The starting design is an 89-residue helical minibinder directed at human tumor necrosis factor ligand superfamily member 13, also called APRIL. All structures and binding outcomes described here are computed predictions, not measurements.

Target sequence: AVLTQKQKKQHSVLHLVPINATSKDDSDVTEVMWQPALRRGRGLQAQGYGVRIQDAGVYLLYSQVLFQDVTFTMGQVVSREGQGRQETLFRCIRSMPSHPDRAYNSCYSAGVFHLHQGDILSVIIPRARAKLNLSPHGTFLGFVKL

Starting binder sequence: GVEEKIEELLLEILREPKGFLPDIDPEATARRLAEILVEAIAEGASEEEYSQELASYLRKVGISAEIAESMVRYLRRYPRFRELVRELQ

Predicted starting complex, target first:
Amino acid sequence: AVLTQKQKKQHSVLHLVPINATSKDDSDVTEVMWQPALRRGRGLQAQGYGVRIQDAGVYLLYSQVLFQDVTFTMGQVVSREGQGRQETLFRCIRSMPSHPDRAYNSCYSAGVFHLHQGDILSVIIPRARAKLNLSPHGTFLGFVKL
Amino acid sequence: GVEEKIEELLLEILREPKGFLPDIDPEATARRLAEILVEAIAEGASEEEYSQELASYLRKVGISAEIAESMVRYLRRYPRFRELVRELQ
Repeated sequence: AVLTQKQKKQHSVLHLVPINATSKDDSDVTEVMWQPALRRGRGLQAQGYGVRIQDAGVYLLYSQVLFQDVTFTMGQVVSREGQGRQETLFRCIRSMPSHPDRAYNSCYSAGVFHLHQGDILSVIIPRARAKLNLSPHGTFLGFVKL
Repeated sequence: GVEEKIEELLLEILREPKGFLPDIDPEATARRLAEILVEAIAEGASEEEYSQELASYLRKVGISAEIAESMVRYLRRYPRFRELVRELQ
């Protein structure tokens, strides 16, 4: 019984990799469309550009975006929409190499947050038509319920 | 003149990452950078010297050292910027 109870305590996990990255017409942002790559447990629902939180709780969130673009800086924001408001949970910003042949860099960040039922989490690049690498080894988003 | 053209180019470049750098004033920053560049070149500054002055001002207005140095390296490769600097010399 004790070993069974210890083994039953598992964290819900959703690790997502990109399908696509798009900008809407007249938008100054680029959003990433996600698909699940690893799932354990319930309470997290992938919804294309967002992830819906079905079970309130404390979550470890992590994101990485591999940018491949000729500019001097790039980055992303992990945004929460819920309870009638939208807010930034965390952001990441990096310099970009100046040589076109080496114009890539990755931006990784992670944090721990209380999330509420019905929250929608998304990754937003605050730049229109940002160019990023869609490799699942370079760009990903993840959730671990603690 | 050339200073105004430099200011216009710098403003165009600074507006691109506005969503990443929300605490800066792109118009005021572009104006000051153009003034700094023109003054430095008039005083005989080398490329390394005026690059350090531009990066220093970017840090003063709140841009990290990493991003400030990246912007200066990007400008040094930017064809229109190089043309305008050449016109000052």

The binder rests its first and fourth helices against the target's strands and loops. Its Ile13, Pro17, Ile67, Met71 and Tyr74 surround target Phe72, while its Phe20 lies across target Met74, Gly75, Ile93, Pro126 and Arg127. Binder Glu66, Ser70 and Arg77 supply polar contacts. Each variant is compared with the parent sequence, meaning the best design so far.

What does Met71→Phe do in the binder's fourth helix?

The edit is predicted to be neutral, and the parent sequence stays. Both side chains lie against target Phe72, which suggests that a flexible hydrophobic chain serves as well here as a ring.

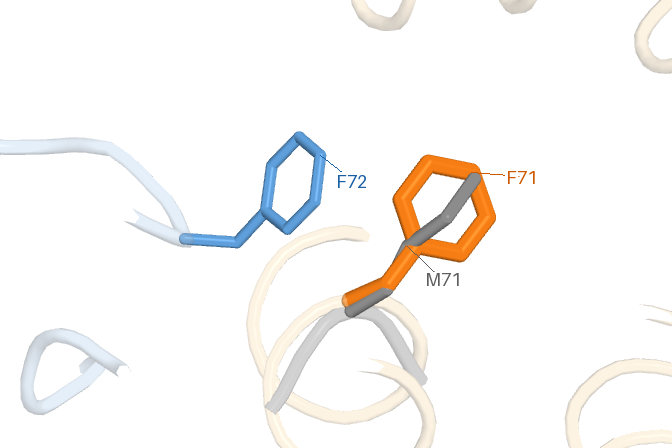
Met71→Phe beside target Phe72, with the old side chain in gray, the new one in orange and the target in blue. In every panel, a dashed line is a polar contact in that particular model; the description keeps to bonds found in a majority of the models.

How does Ile67→Val fare, a turn earlier in that helix?

The modelled interaction gets weaker, so isoleucine stays. It reaches target Phe72, Thr73, Arg94 and Ser95, whereas valine, shorter by one carbon, keeps only Phe72 and Thr73. The longer branch probably fills the space between these stretches of the target better.

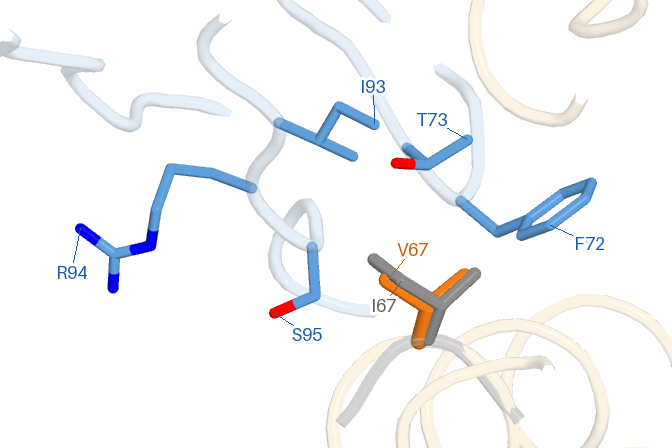
Ile67→Val among target Phe72, Thr73, Ile93, Arg94 and Ser95.

What happens with Phe20→Leu + Ser70→Ala + Met71→Phe + Tyr74→His?

The predicted effect is slightly positive, and this variant becomes the parent sequence. In the first helix, Leu20 covers the same target patch as phenylalanine, except for Arg127. In the fourth, Ala70 gives up serine's hydrogen bonds to the backbone of target Phe72 and Met96 and nestles against Phe72 and Ser95, while binder Phe71 stays beside target Phe72.

Binder His74 keeps tyrosine's contacts, extends to target Pro97 and Ser98, and hydrogen bonds to the backbone of Thr71, Met96 and Pro97. Because the edits arrive together, none can be given the credit.

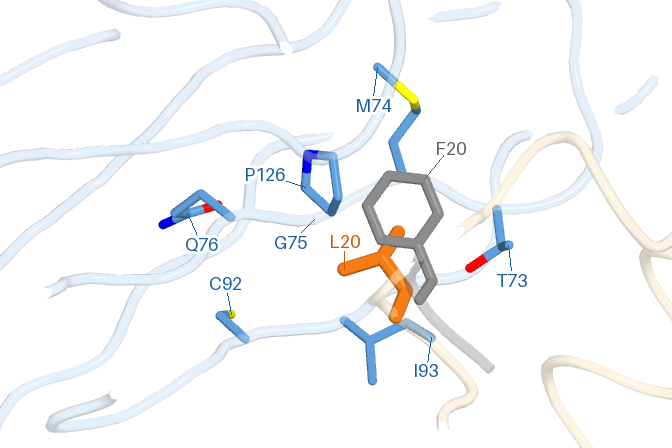
Phe20→Leu with nearby target residues, including Met74, Gly75, Ile93 and Pro126.

What is the effect of Glu66→Thr in the fourth helix?

It is predicted to be deleterious and is dropped. Glutamate forms a salt bridge with target Arg94 and hydrogen bonds to the backbone and side chain of Ser95. Threonine only grazes Ser95, and probably lacks both the reach and the charge this spot calls for.

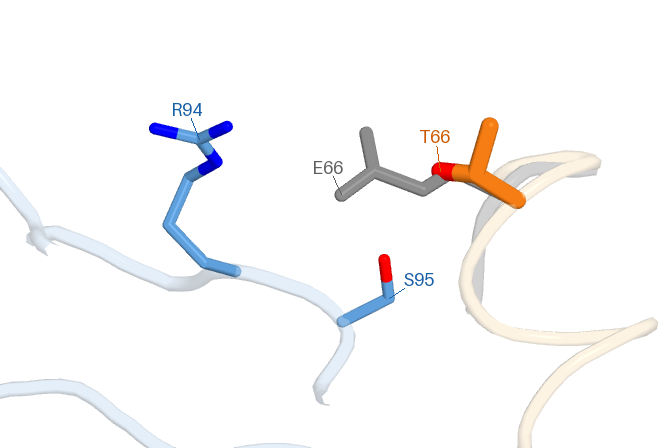
Glu66→Thr facing target Arg94 and Ser95.

How does the design respond to Ile13→Arg in the first helix?

The edit is predicted to be harmless, but brings no gain and is not kept. Isoleucine leans on target Phe72, while arginine hardly meets it. This contact therefore seems a dispensable part of the cluster around that ring.

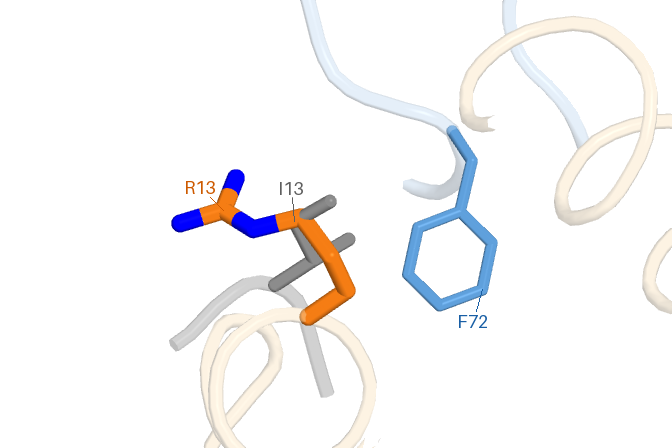
Ile13→Arg next to target Phe72.

What comes of Gly19→Gln, further along that helix?

The modelled interaction gets slightly weaker, and glycine stays. Glycine only skims target Arg91 and Pro126, whereas glutamine rests on Pro126 and hydrogen bonds to Asp28. However, binder Lys18 loses its salt bridge to target Asp28, binder Glu16 its hydrogen bond to target Thr71, and binder Ile67 its contact with target Arg94. The new contacts may not repay that rearrangement.

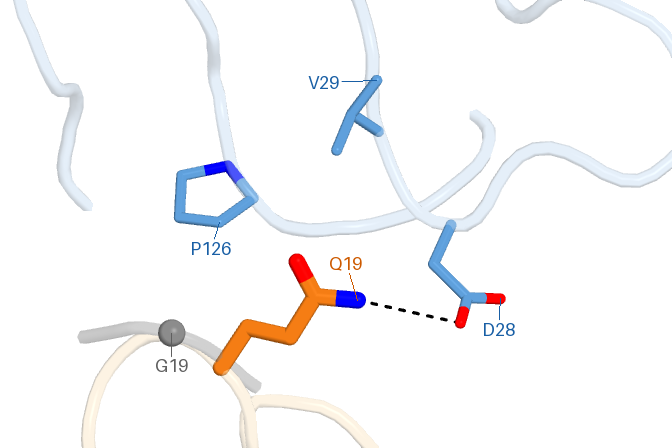
Gly19→Gln near target Asp28, Val29 and Pro126.

What about Arg77→Val in the fourth helix?

This is expected neither to help nor to hurt, so the parent sequence is unchanged. Arginine lies along target Ser98 and His99 and hydrogen bonds to the Ser98 backbone, while valine just brushes Ser98. Those arginine contacts apparently contribute little in this parent sequence.

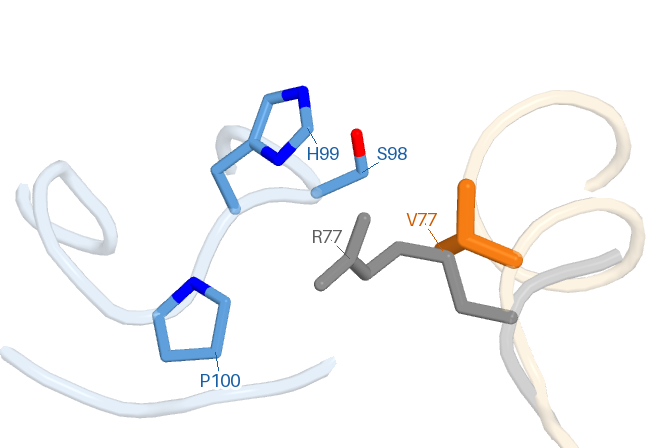
Arg77→Val beside target Ser98, His99 and Pro100.

How does His74→Tyr, a return to the starting residue, turn out?

It is predicted to be beneficial and is carried forward. Tyrosine sits against target Val70, Thr71 and Phe72, without histidine's backbone hydrogen bonds or its reach to Pro97 and Ser98. The contacts alone do not explain the gain. Perhaps the larger ring covers this loop better, and histidine's hydrogen bonds do little more than replace bonds to water.

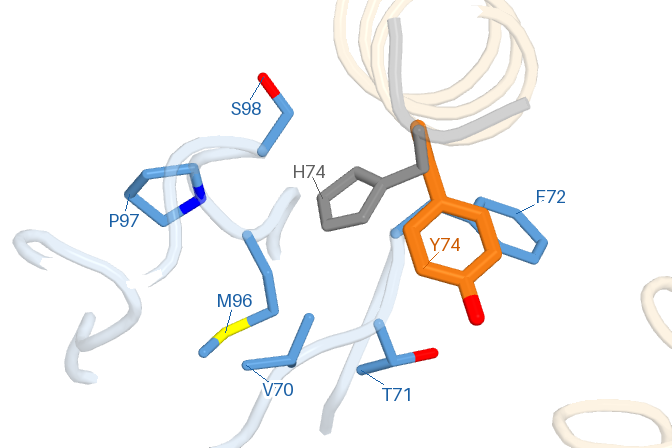
His74→Tyr with target Val70, Thr71, Phe72, Met96, Pro97 and Ser98.

And what of Ala70→Ser, another return to a starting residue?

The predicted effect is neutral, and alanine stays. Serine keeps the contacts with target Phe72 and Ser95 and adds hydrogen bonds to the backbone of Phe72 and Met96. The cost of stripping water from its hydroxyl may cancel what those bonds provide.

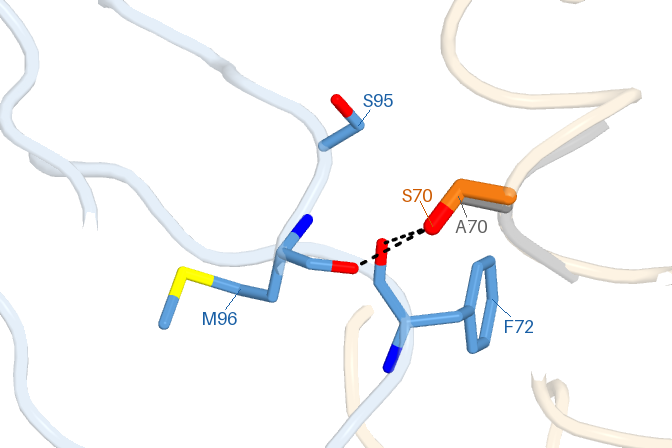
Ala70→Ser against target Phe72, Ser95 and Met96.

What does Glu16→Pro do in the first helix?

The modelled interaction gets stronger, and Pro16 joins the parent sequence. Glutamate has only glancing contact with target Thr71, Pro126 and Arg127, and proline likewise only skirts Pro126 and Arg127. Nearby, binder Leu20 gains contact with target Thr73. Since proline restricts the backbone, the benefit may come from how it positions its neighbors.

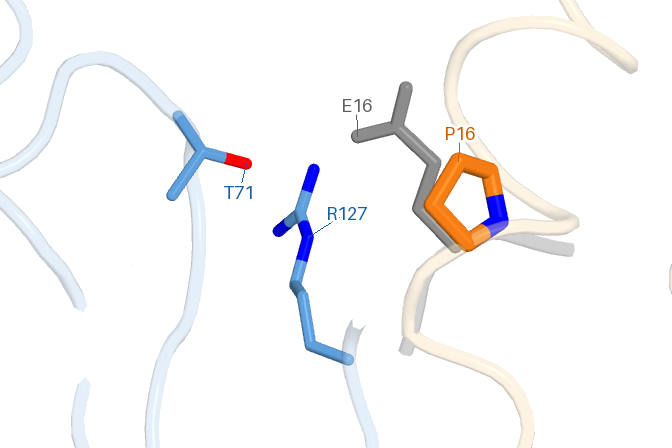
Glu16→Pro near target Thr71 and Arg127.

How does the binder fare with Tyr74→Met?

The edit is expected to hurt, so tyrosine stays. Methionine meets the same target residues, Val70, Thr71 and Phe72, although binder Leu20 loses target Thr73 and binder Ile67 loses target Ile93. A broad, rigid ring plausibly supports this loop better than a thin, flexible chain.

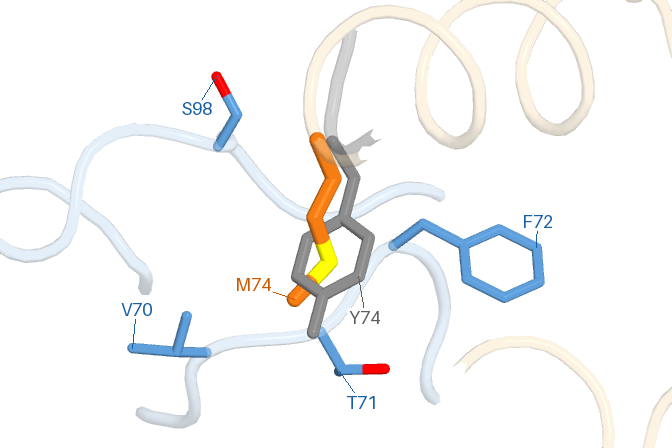
Tyr74→Met alongside target Val70, Thr71, Phe72 and Ser98.

What happens with Pro16→Glu + Pro17→Tyr + Ile67→His + Tyr74→Trp?

The modelled interaction gets far weaker, and none of these edits is kept. New polar contacts do form: binder Glu16 makes a salt bridge with target Arg127, binder Tyr17 hydrogen bonds to target Thr71 and Arg127, and binder His67 to target Thr73.

However, binder positions 13 and 67 lose target Phe72, and binder Trp74 misses target Val70. Binder Glu66 also loses its salt bridge to target Arg94 and its bond to the Ser95 backbone. The bulkier side chains may disturb the central fit. Glu16 has already compared poorly with proline, but the size of this drop cannot be assigned to any one edit.

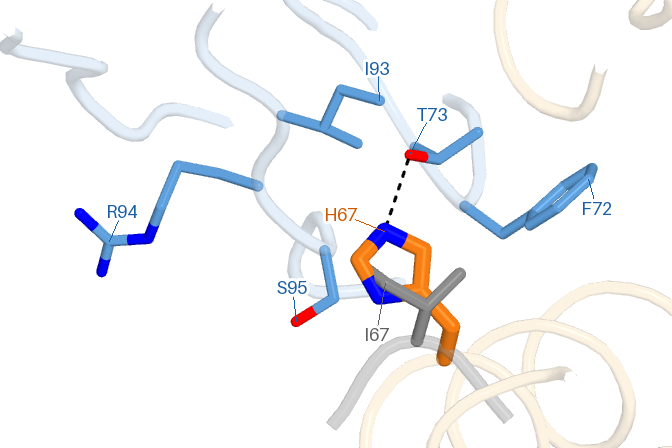
Ile67→His among target Phe72, Thr73, Ile93, Arg94 and Ser95.

What is the outcome of Arg77→Tyr?

It is predicted to be harmful, and arginine remains. Tyrosine keeps contact with target Ser98 but loses His99, and binder Leu20 loses target Thr73. Valine also gave up His99 without penalty in an earlier parent sequence, so an awkward fit of the bulky ring seems a likelier cause than the missing His99 contact.

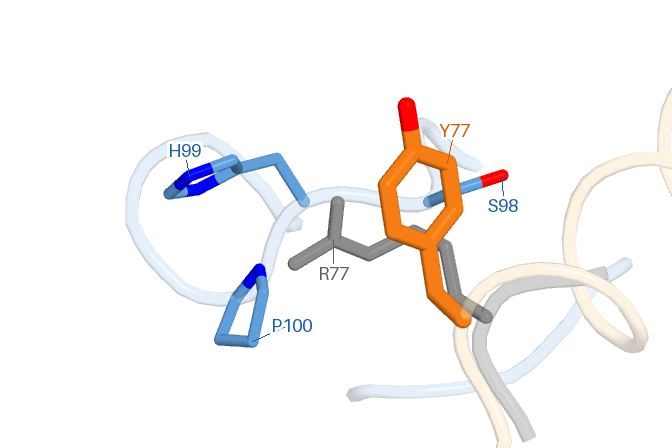
Arg77→Tyr beside target Ser98, His99 and Pro100.

What comes of Pro17→Ala in the first helix?

The predicted effect is positive, and Ala17 is carried forward. Proline touches target Phe72 and Thr73, and alanine only Phe72, but binder Leu20 now reaches target Arg127 and binder Leu21 reaches target Phe72. A smaller, less constrained residue after Pro16 may let this segment settle more closely onto the target.

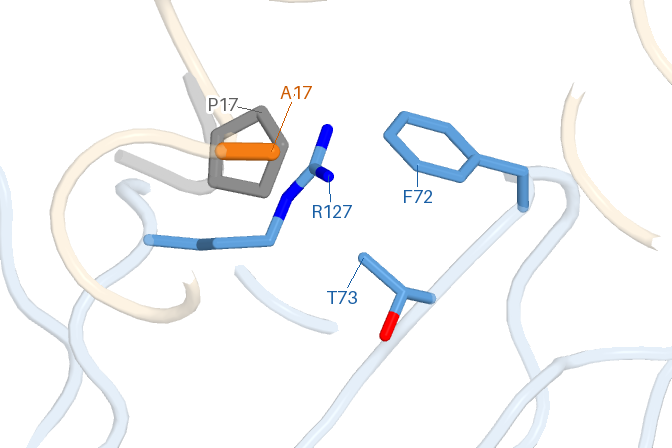
Pro17→Ala with target Phe72, Thr73 and Arg127.

How does the design respond to Leu20→Ile?

The modelled interaction is about as strong as before, and leucine stays. Both isomers cover target Thr73, Met74, Gly75 and Pro126, with isoleucine trading Arg127 for Ile93. This patch appears to accept either hydrophobic shape.

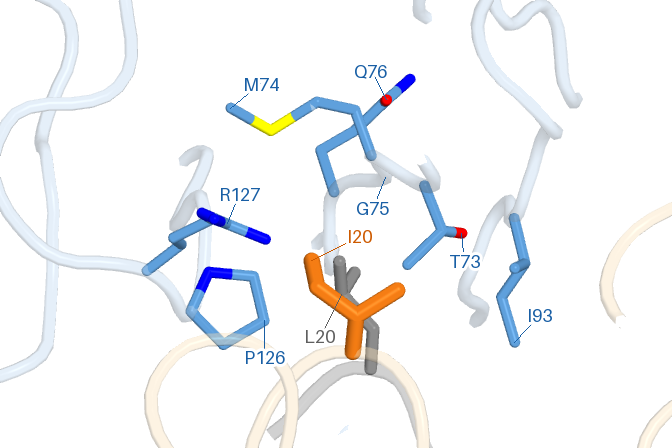
Leu20→Ile over target residues including Thr73, Met74, Gly75, Ile93, Pro126 and Arg127.

What does Ala70→Ser do now that the binder carries Pro16 and Ala17?

It is again predicted to be neutral and is not adopted. Serine adds the same hydrogen bonds to the backbone of target Phe72 and Met96, with no other contact changing. Either small side chain seems to suit the position.

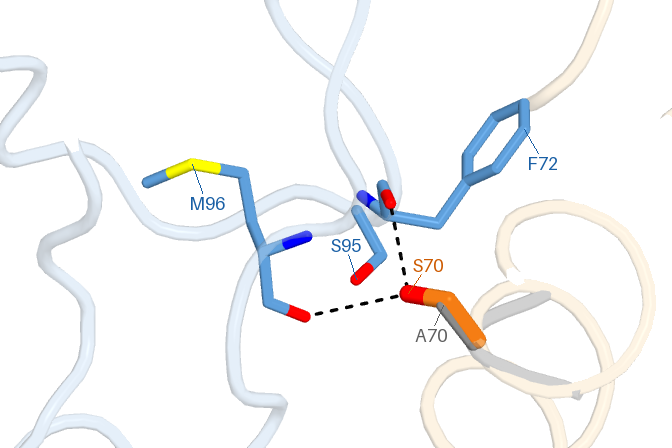
Ala70→Ser next to target Phe72, Ser95 and Met96.

What about Arg73→Asn in the fourth helix?

This is expected to make little difference, and arginine stays. Both side chains only graze target Ser98, as befits a position at the rim. Binder Ile67 loses its contact with target Arg94, suggesting that this contact alone is not decisive.

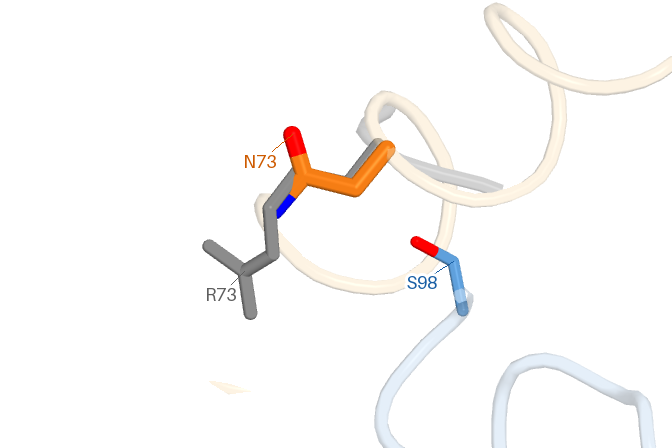
Arg73→Asn near target Ser98.

The best design overall is the one reached with Pro17→Ala. It differs from the start by Glu16→Pro + Pro17→Ala + Phe20→Leu + Ser70→Ala + Met71→Phe. Its modelled interaction is far stronger than the starting design's, and its interface is predicted with confidence.

Final binder sequence: GVEEKIEELLLEILRPAKGLLPDIDPEATARRLAEILVEAIAEGASEEEYSQELASYLRKVGISAEIAEAFVRYLRRYPRFRELVRELQ

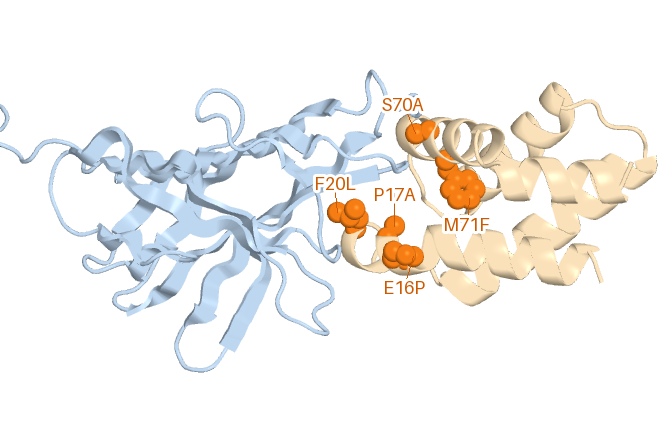
The whole final complex, with the target in pale blue, the binder in pale orange and the side chains that differ from the start as orange spheres.

The predictions favor a binder that encloses target Phe72 in hydrophobic side chains, here Ile13, Ala17, Leu21, Ile67, Ala70, Phe71 and Tyr74. Isoleucine at 67 and tyrosine at 74 are preferred over the alternatives tried, while 70 accepts alanine or serine and 71 methionine or phenylalanine. Beside this cluster, the predictions favor glutamate at 66 to engage target Arg94 and Ser95, and leucine or isoleucine at 20 to cover target Met74, Gly75 and Pro126. The first helix does best with Pro16, Ala17 and, by a slight margin, Gly19. Binder positions 13 and 73 appear more forgiving.

The predictions argue against shortening binder Ile67, replacing Glu66 with a short uncharged residue, putting histidine or methionine at 74, placing tyrosine at 77, or enlarging several side chains around target Phe72 at once. Extra hydrogen bonds are no reliable route to stronger predicted binding at this site, where the fit of the side chains appears to matter more.